Interviewer: The target is a PRC-barrel domain-containing protein from Bacillales, possibly just one domain of it: MRSSQDVLGLPIVAVSSGKQLGIVRDLLFDDRQRLFGLLVESKSWIKRRRYIPREHIVSFGPDAVTVDSEDAVETLEETYDEVVGVCSGKHKLKGLPVLTVTGSELGRLENVYFLEEMGTLIGYELTDGFLTDLKEGRKTLHPAERLTWGDDALIVPGDVTPESTPVSDRK

The starting design is a minibinder of 69 residues: QPPLSREEMEALLEEMLARYRALNRLLANAPDDSPKAEELREELEELIEEFAALAFEYWIAERRRERRQ

Predicted starting complex, target first:
């Protein structure tokens, strides 16, 4: 199990050569909310987005994401414009309000937890602001059904009681 | 029934992960639009959902144990 914030900014290294291919800019998820791949960090003047397809990822290590070969980097095609980033893109997940179906705001999305091998989300970590998080911890949701990923909000199906958790630290 | 122990949850998670890998190997060898491939995809979806639910329960239980120790 990994959190999105622990993976963002890691170097991407090919196991075949030891060559660094780039830096993880974002995690990309498909319309079934499954891991699609990794967005590779690019200079702002580079128009084509580069990514690592999920099938080429060998491991999400503590200090690097490893991929099978130098050829694992691909161009993110226009036909993939429905993929959703955690912290990048038009409809990024981070910062969206998380609402119940009755209109109560549980917090705003800060971080996601996912299973590396299966590429599925298992938790949504919410923030209520720095001081509240420091005093009370952050709330984590694992709803029985998928959240609705809307343009302006994430919708929790049914009534879900969040679990309070300590703020995750990257060392 | 008593709740699963840490060791029982770990064993189930390991068994489910081994099954996940086996199903993917079978799917890779099945004809794409065959009834077998459809059956394997359905089995994979159910397994992923069951695994995610248990993995979250395990994670919550482990955090509660850390607080008590």
């Amino acid at each position: 199990m990994r959190s999105s914030q622990d993976v963002l900014g890691l170097p991407i290294v090919a196991v075949s050569s030891g060559k660094q291919l780039g830096i993880v800019r974002d995690l990309l998820f498909d319309d079934r909310q499954r891991l699609f791949g990794l967005l590779v960090e690019s200079k702002s003047w580079i128009k084509r987005r580069r990514y690592i397809p999920r099938e080429h990822i060998v491991s999400f290590g503590p200090d690097a994401v490893t991929v099978d070969s130098e050829d694992a980097v691909e161009t993110l095609e226009e036909t993939y414009d429905e993929v959703v980033g955690v912290c990048s893109g038009k409809h990024k997940l981070k910062g969206l309000p998380v609402l119940t179906v009755t209109g109560s705001e549980l917090g705003r999305l800060e971080n996601v937890y996912f299973l590396e091998e299966m590429g599925t989300l298992i938790g949504y970590e919410l923030t209520d602001g720095f001081l509240t998080d420091l005093k009370e911890g952050r709330k984590t949701l694992h709803p029985a059904e998928r959240l609705t990923w809307g343009d302006d909000a994430l919708i929790v199906p049914g009534d879900v009681t969040p679990e309070s958790t300590p703020v995750s630290d990257r060392k | 029934q008593p709740p699963l122990s840490r060791e029982e949850m770990e064993a189930l998670l390991e068994e489910m992960l081994a099954r996940y890998r086996a199903l993917n190997r079978l799917l890779a060898n099945a004809p794409d639009d065959s009834p077998k491939a459809e059956e394997l995809r359905e089995e994979l979806e159910e397994l992923i959902e069951e695994f995610a639910a248990l993995a979250f329960e395990y994670w919550i239980a482990e955090r509660r144990r850390e607080r008590r120790q």

How does it sit on the target?

Designer: The prediction doesn't settle on any one placement. All structures and binding effects here are computed rather than measured, and would need experiments to confirm them.

Interviewer: The first round is I48→V, in the binder's second helix, with no reliable contacts to go on. Would that make the binder better?

Designer: Probably not; it looks unchanged. Valine is one carbon smaller, and the binder still has no definite position. The starting sequence remains our working design, the one each swap has to beat.

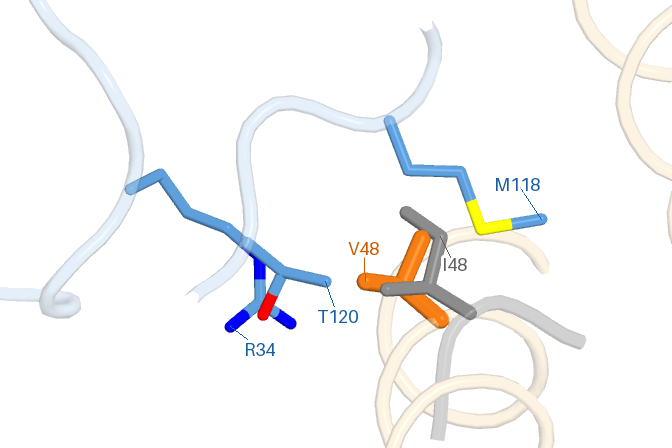
The binder's I48→V swap, with the old side chain in gray, the new one in orange, and target residues R34, M118 and T120 in blue. In every panel, a dashed line is a polar contact in that particular model; only those that persist from model to model count as bonds in the text.

Interviewer: Y20→E is in the first helix, again without known contacts. Does it outperform the working design?

Designer: No, it is predicted to underperform. An aromatic ring gives way to a negative charge, but with neither version reliably placed, contacts can't explain the drop. Y20 stays.

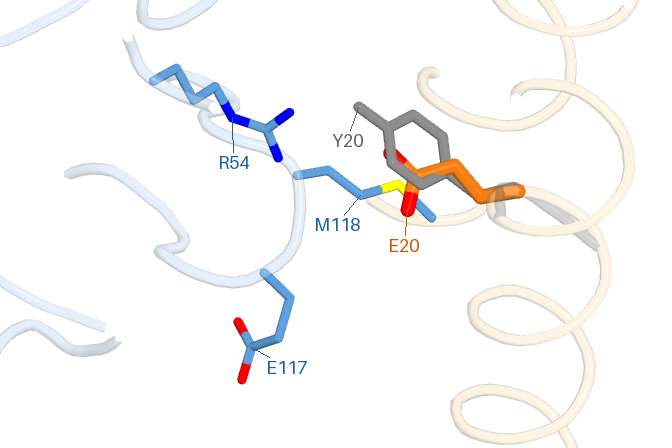
Y20→E with target R54, E117 and M118, the old binder overlaid on the new pose.

Interviewer: Back in the second helix, F51 has no assignable partner either. Does F51→A tighten or loosen the modelled complex?

Designer: It tightens it. The binder now takes a definite position, with A51 against target M118. The phenyl ring may have been too bulky to let the helix settle, whereas a methyl group fits. A51 enters the working design.

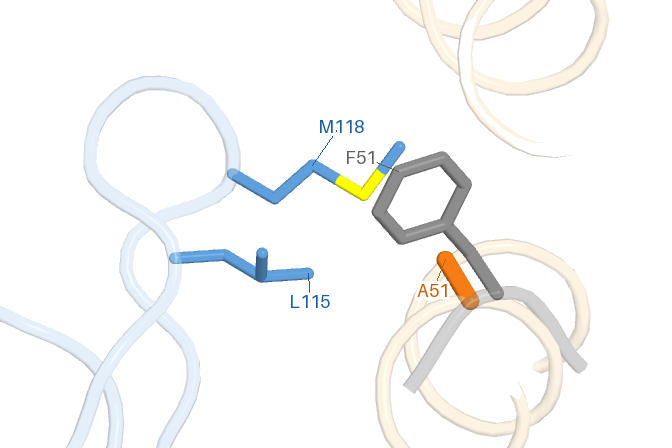
F51→A with target L115 and M118.

Interviewer: Further along that helix, I60 rests against target E163. Does the I60→A variant retain less affinity?

Designer: Yes, it is predicted to retain less. Alanine makes no lasting contact, and three other interactions go: binder R63 against target T165, binder R64's salt bridge to target E163, and binder R67's hydrogen bond to the backbone of target S164. Isoleucine seems to brace this end of the helix, so it stays.

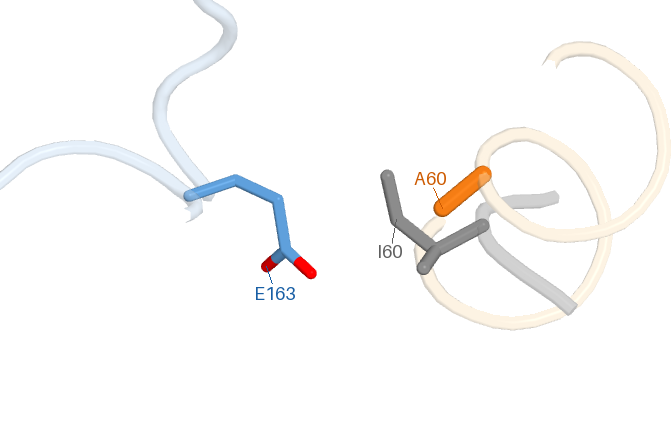
I60→A with target E163.

Interviewer: Next come A53→T and R67→A together, both in the second helix. A53 only grazes target H142, and R67 has that backbone bond to target S164. Would the pair improve the binder?

Designer: Probably, yes. T53 lies against target H142 and hydrogen-bonds to it, A67 meets target P166, and binder F56 gains contact with target E163. Threonine offers both a hydroxyl and a methyl, which plausibly suits a histidine ring, but neither swap can take the credit alone. Both are carried forward.

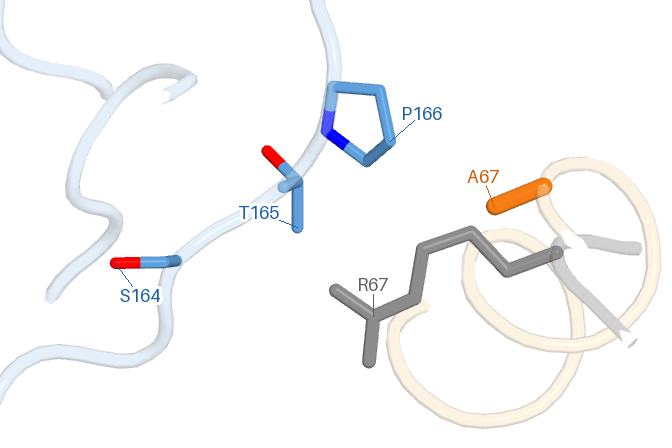
R67→A with target S164, T165 and P166.

Interviewer: Binder Y20 now hydrogen-bonds to target R54 and the backbone of E117, while lying against E117 and M118. Does Y20→S outperform the working design?

Designer: No, its predicted binding is far worse. Serine only brushes target M118, and a new contact between binder L17 and that methionine doesn't compensate. Serine has a hydroxyl too, but presumably needs tyrosine's reach and flat surface to do the same job.

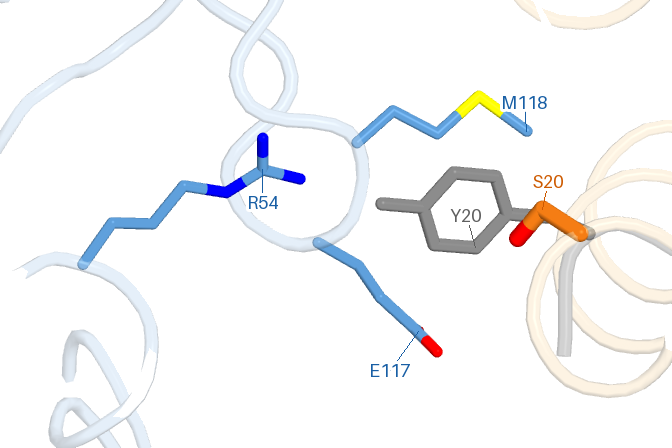
Y20→S with target R54, E117 and M118.

Interviewer: This round pairs R21→Q with T53→S. R21, in the first helix, leans on target E117 and forms a salt bridge with it, while T53 holds target H142. Is the modelled complex tighter or looser?

Designer: Looser. Q21 has no stable partner, and S53 keeps the hydrogen bond but loses the packing. Binder Y20 lets go of target E117, and binder A55 of target L115, although binder R63 gains a salt bridge to target E125. The missing charge, the missing methyl or both could be responsible.

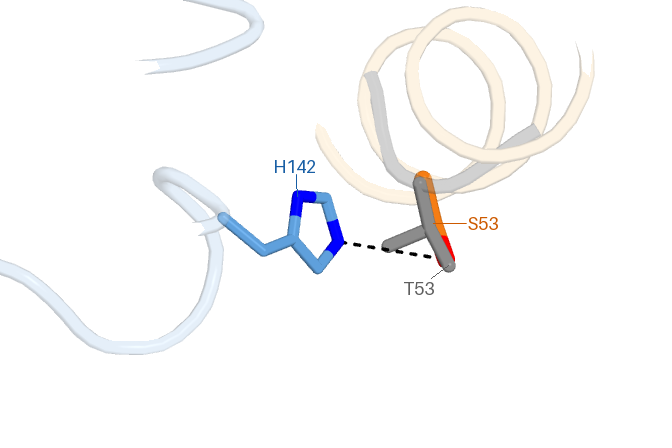
T53→S with target H142.

Interviewer: W59, in the second helix, touches target M1, Y113, T140 and T165. Does W59→Y cost affinity?

Designer: No, predicted affinity is about the same. Tyrosine keeps the first three contacts, loses target T165 and adds a hydrogen bond to target Y113. Those changes may roughly cancel, and the working design keeps its tryptophan.

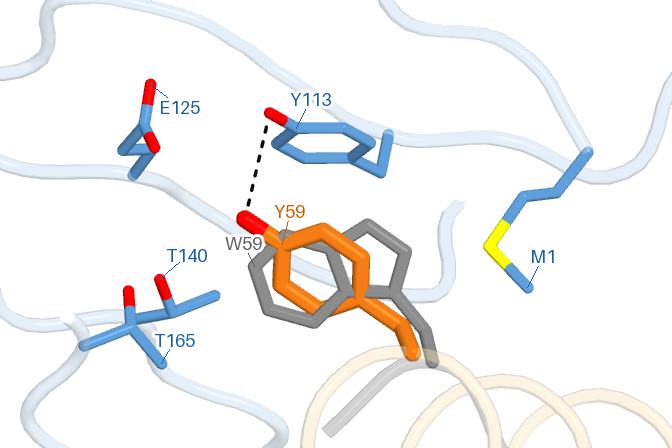
W59→Y with target M1, Y113, E125, T140 and T165.

Interviewer: M16, in the first helix, scarcely reaches target M118. Would M16→F make the binder better?

Designer: Probably not; it looks worse. Phenylalanine makes the same glancing contact, so the added bulk buys no extra packing against the target. The contacts don't explain the decline.

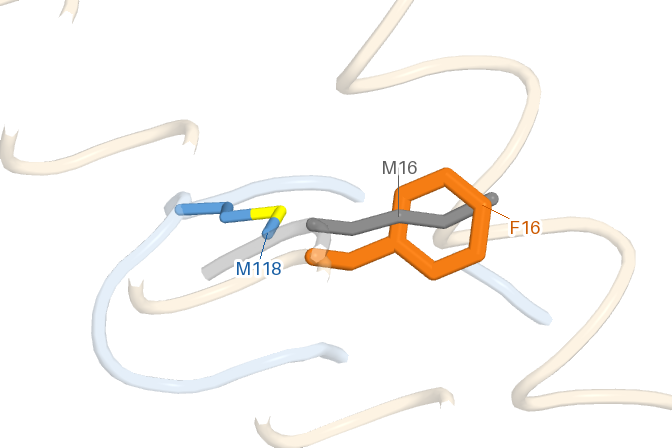
M16→F with target M118.

Interviewer: A55, in the second helix, sits against target L115 and I122. Does A55→Y bind better than the working design?

Designer: No, it is expected to underperform. Tyrosine touches the same two hydrophobic residues, but binder W59 and R63 both lose contact with target T165. A large ring at this close approach may push the neighbouring turns of the helix away.

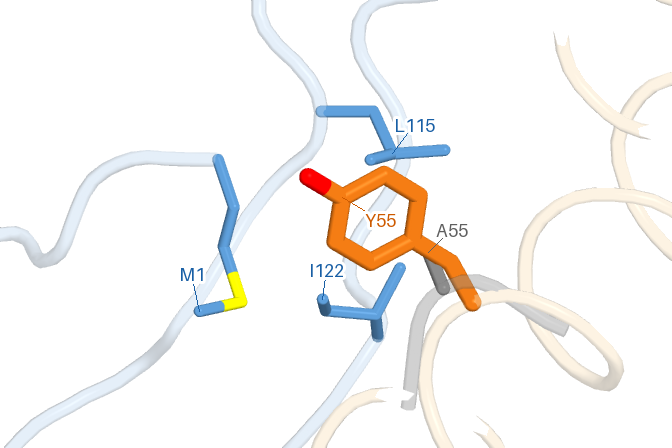
A55→Y with target M1, L115 and I122.

Interviewer: Now take Y20→M with R64→N. Y20 engages target R54, E117 and M118, and R64 pairs with target E163. Do these tighten or loosen the modelled complex?

Designer: They loosen it greatly, and the binder no longer has a dependable placement. Methionine can't reproduce tyrosine's hydrogen bonds, and asparagine lacks arginine's charge. Weakening two separate attachment points probably does the damage, though their shares can't be separated.

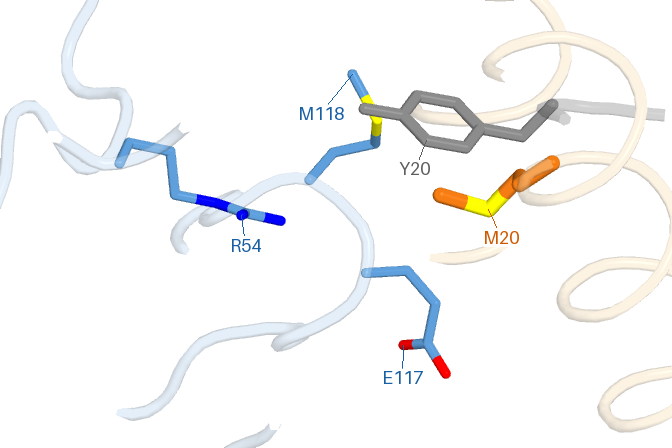
Y20→M with target R54, E117 and M118.

Interviewer: F56, in the second helix, nestles among target T140, L141, H142 and E163. Does the F56→L variant retain less affinity?

Designer: Yes, far less in the prediction, and this single swap leaves the binder's position unresolved. Leucine is still hydrophobic, so greasiness alone seems insufficient. The site probably needs the broad, flat ring to span those residues.

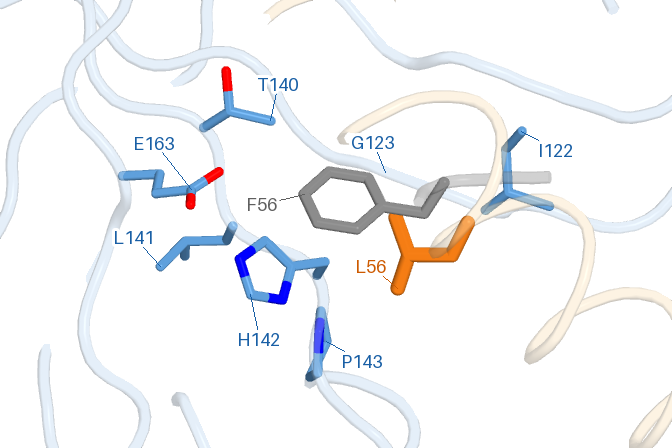
F56→L with target residues including T140, L141, H142 and E163.

Interviewer: What about F56→V together with T53→N? That changes the same ring and the threonine bonded to target H142. Would the binder improve?

Designer: Probably not; it looks worse. N53 has no persistent contact, and V56 touches only target I122 and H142. Binder W59 trades target T165 for H142, while binder R63 gains a hydrogen bond to target T165. This fits a need for the ring at position 56, but losing threonine's contacts may also matter.

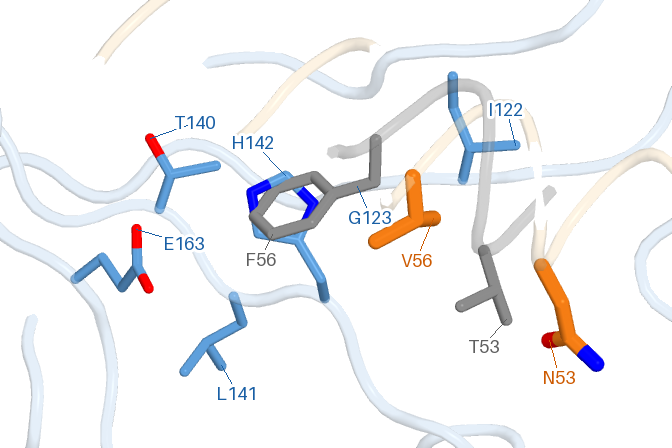
F56→V and T53→N with target residues including I122, T140, L141, H142 and E163.

Interviewer: Another pair is E45→A and I60→V. E45, in the second helix, forms salt bridges with target R32 and R34, and I60 rests on target E163. Does this variant outperform the working design?

Designer: No, it falls behind in the prediction. A45 loses both arginines, while V60 still reaches target E163. Binder R63 gains a salt bridge to target E125, but that isn't enough. The lost charge pairing is a plausible cause, though the shorter side chain at 60 could contribute.

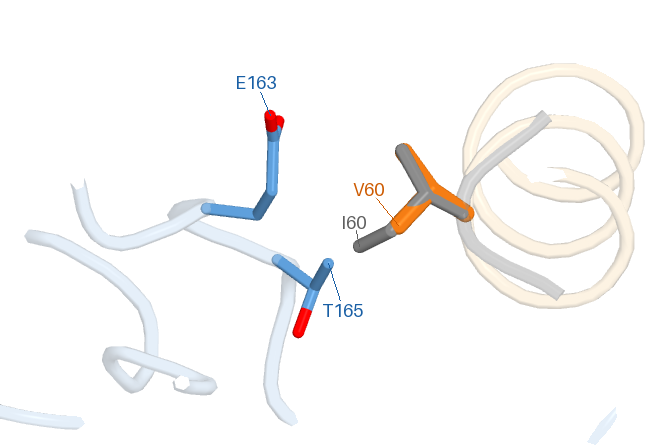
I60→V with target E163 and T165.

Interviewer: Then there is R21→H with E49→T. R21 pairs with target E117, while E49, in the second helix, has no regular partner on the target. Does the modelled complex tighten or loosen?

Designer: It loosens. Neither new residue holds on to the target, and binder A55 loses target L115. Histidine is shorter than arginine and mostly uncharged, so it is probably a poor partner for that glutamate. Both rounds replacing R21 point the same way, though each includes a second swap.

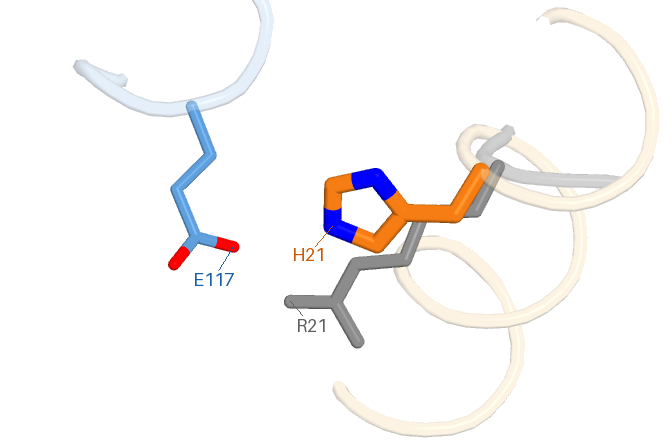
R21→H with target E117.

Interviewer: W59→M replaces the tryptophan lying against target M1, Y113, T140 and T165. Does that variant retain less affinity?

Designer: No, it is predicted to hold more. Methionine touches only target M1 and Y113, but binder R63 now packs against target Y113, forms a salt bridge with E125 and hydrogen-bonds to T140. A slim, flexible side chain may leave the arginine room that neither tryptophan nor tyrosine allows. M59 joins the working design.

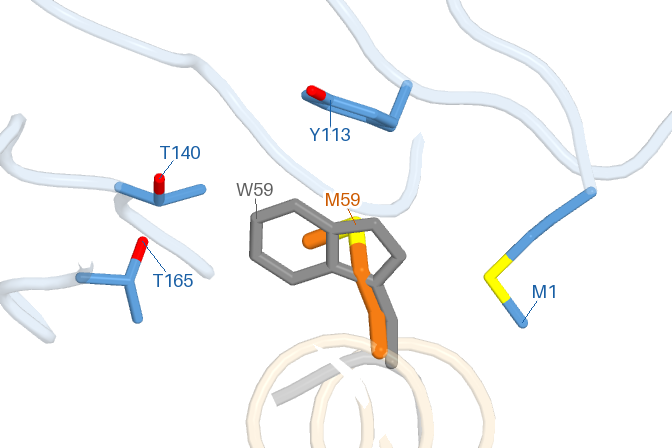
W59→M with target M1, Y113, T140 and T165.

Interviewer: E45→D shortens the side chain that bridges target R32 and R34. Would it make the binder better?

Designer: Probably not; it looks unchanged. Aspartate keeps both salt bridges, which suggests that charge matters more here than exact length. E45 stays.

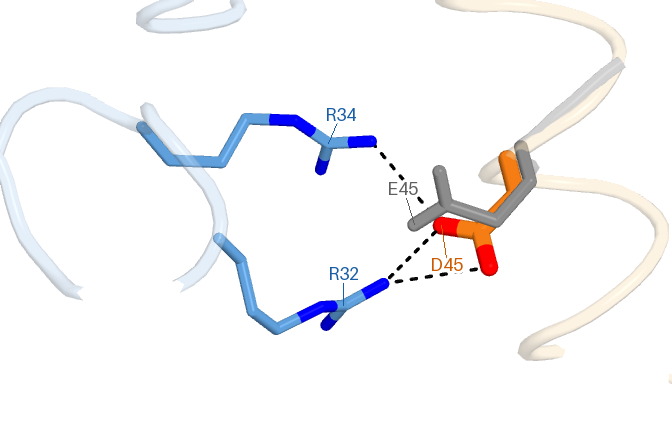
E45→D with target R32 and R34.

Interviewer: Which design comes out best overall?

Designer: The one carrying F51→A, A53→T, W59→M and R67→A: QPPLSREEMEALLEEMLARYRALNRLLANAPDDSPKAEELREELEELIEEAATLAFEYMIAERRREARQ

Its predicted binding is far better than the starting design's, and its modelled interface is well defined. The second helix supplies most of the contacts, while the first holds the target loop containing E117 and M118.

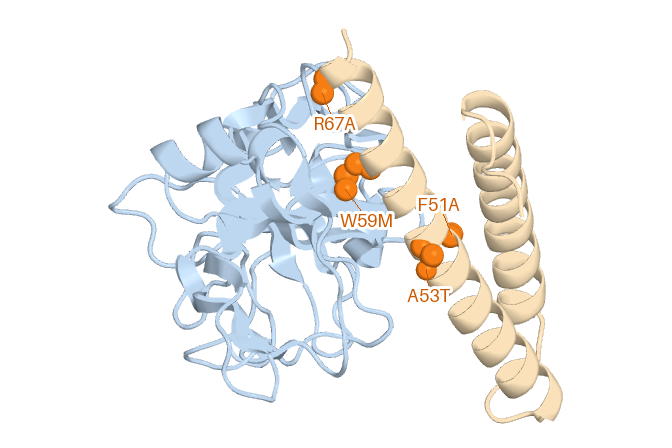
The whole final complex, with the target in pale blue, the binder in pale orange and the side chains that differ from the start as orange spheres.

Interviewer: So what does this target want from a binder?

Designer: The predictions favor two aromatic anchors: tyrosine at binder position 20, reaching target R54, E117 and M118, and phenylalanine at 56, against target T140, L141, H142 and E163. They favor alanine at binder positions 51 and 55, where the helix approaches target M118, L115 and I122. Isoleucine suits position 60, and methionine suits 59, apparently by letting binder R63 engage target Y113, E125 and T140.

Around that core they favor complementary charges: either acidic residue at binder position 45 for target R32 and R34, and arginines at 21 and 64 for target E117 and E163. Threonine at 53 suits target H142. The case for needing these polar residues is less certain, because it rests on paired swaps.

The predictions argue against shrinking the anchors or binder I60, removing those charges, or putting large rings at binder positions 16, 51 and 55.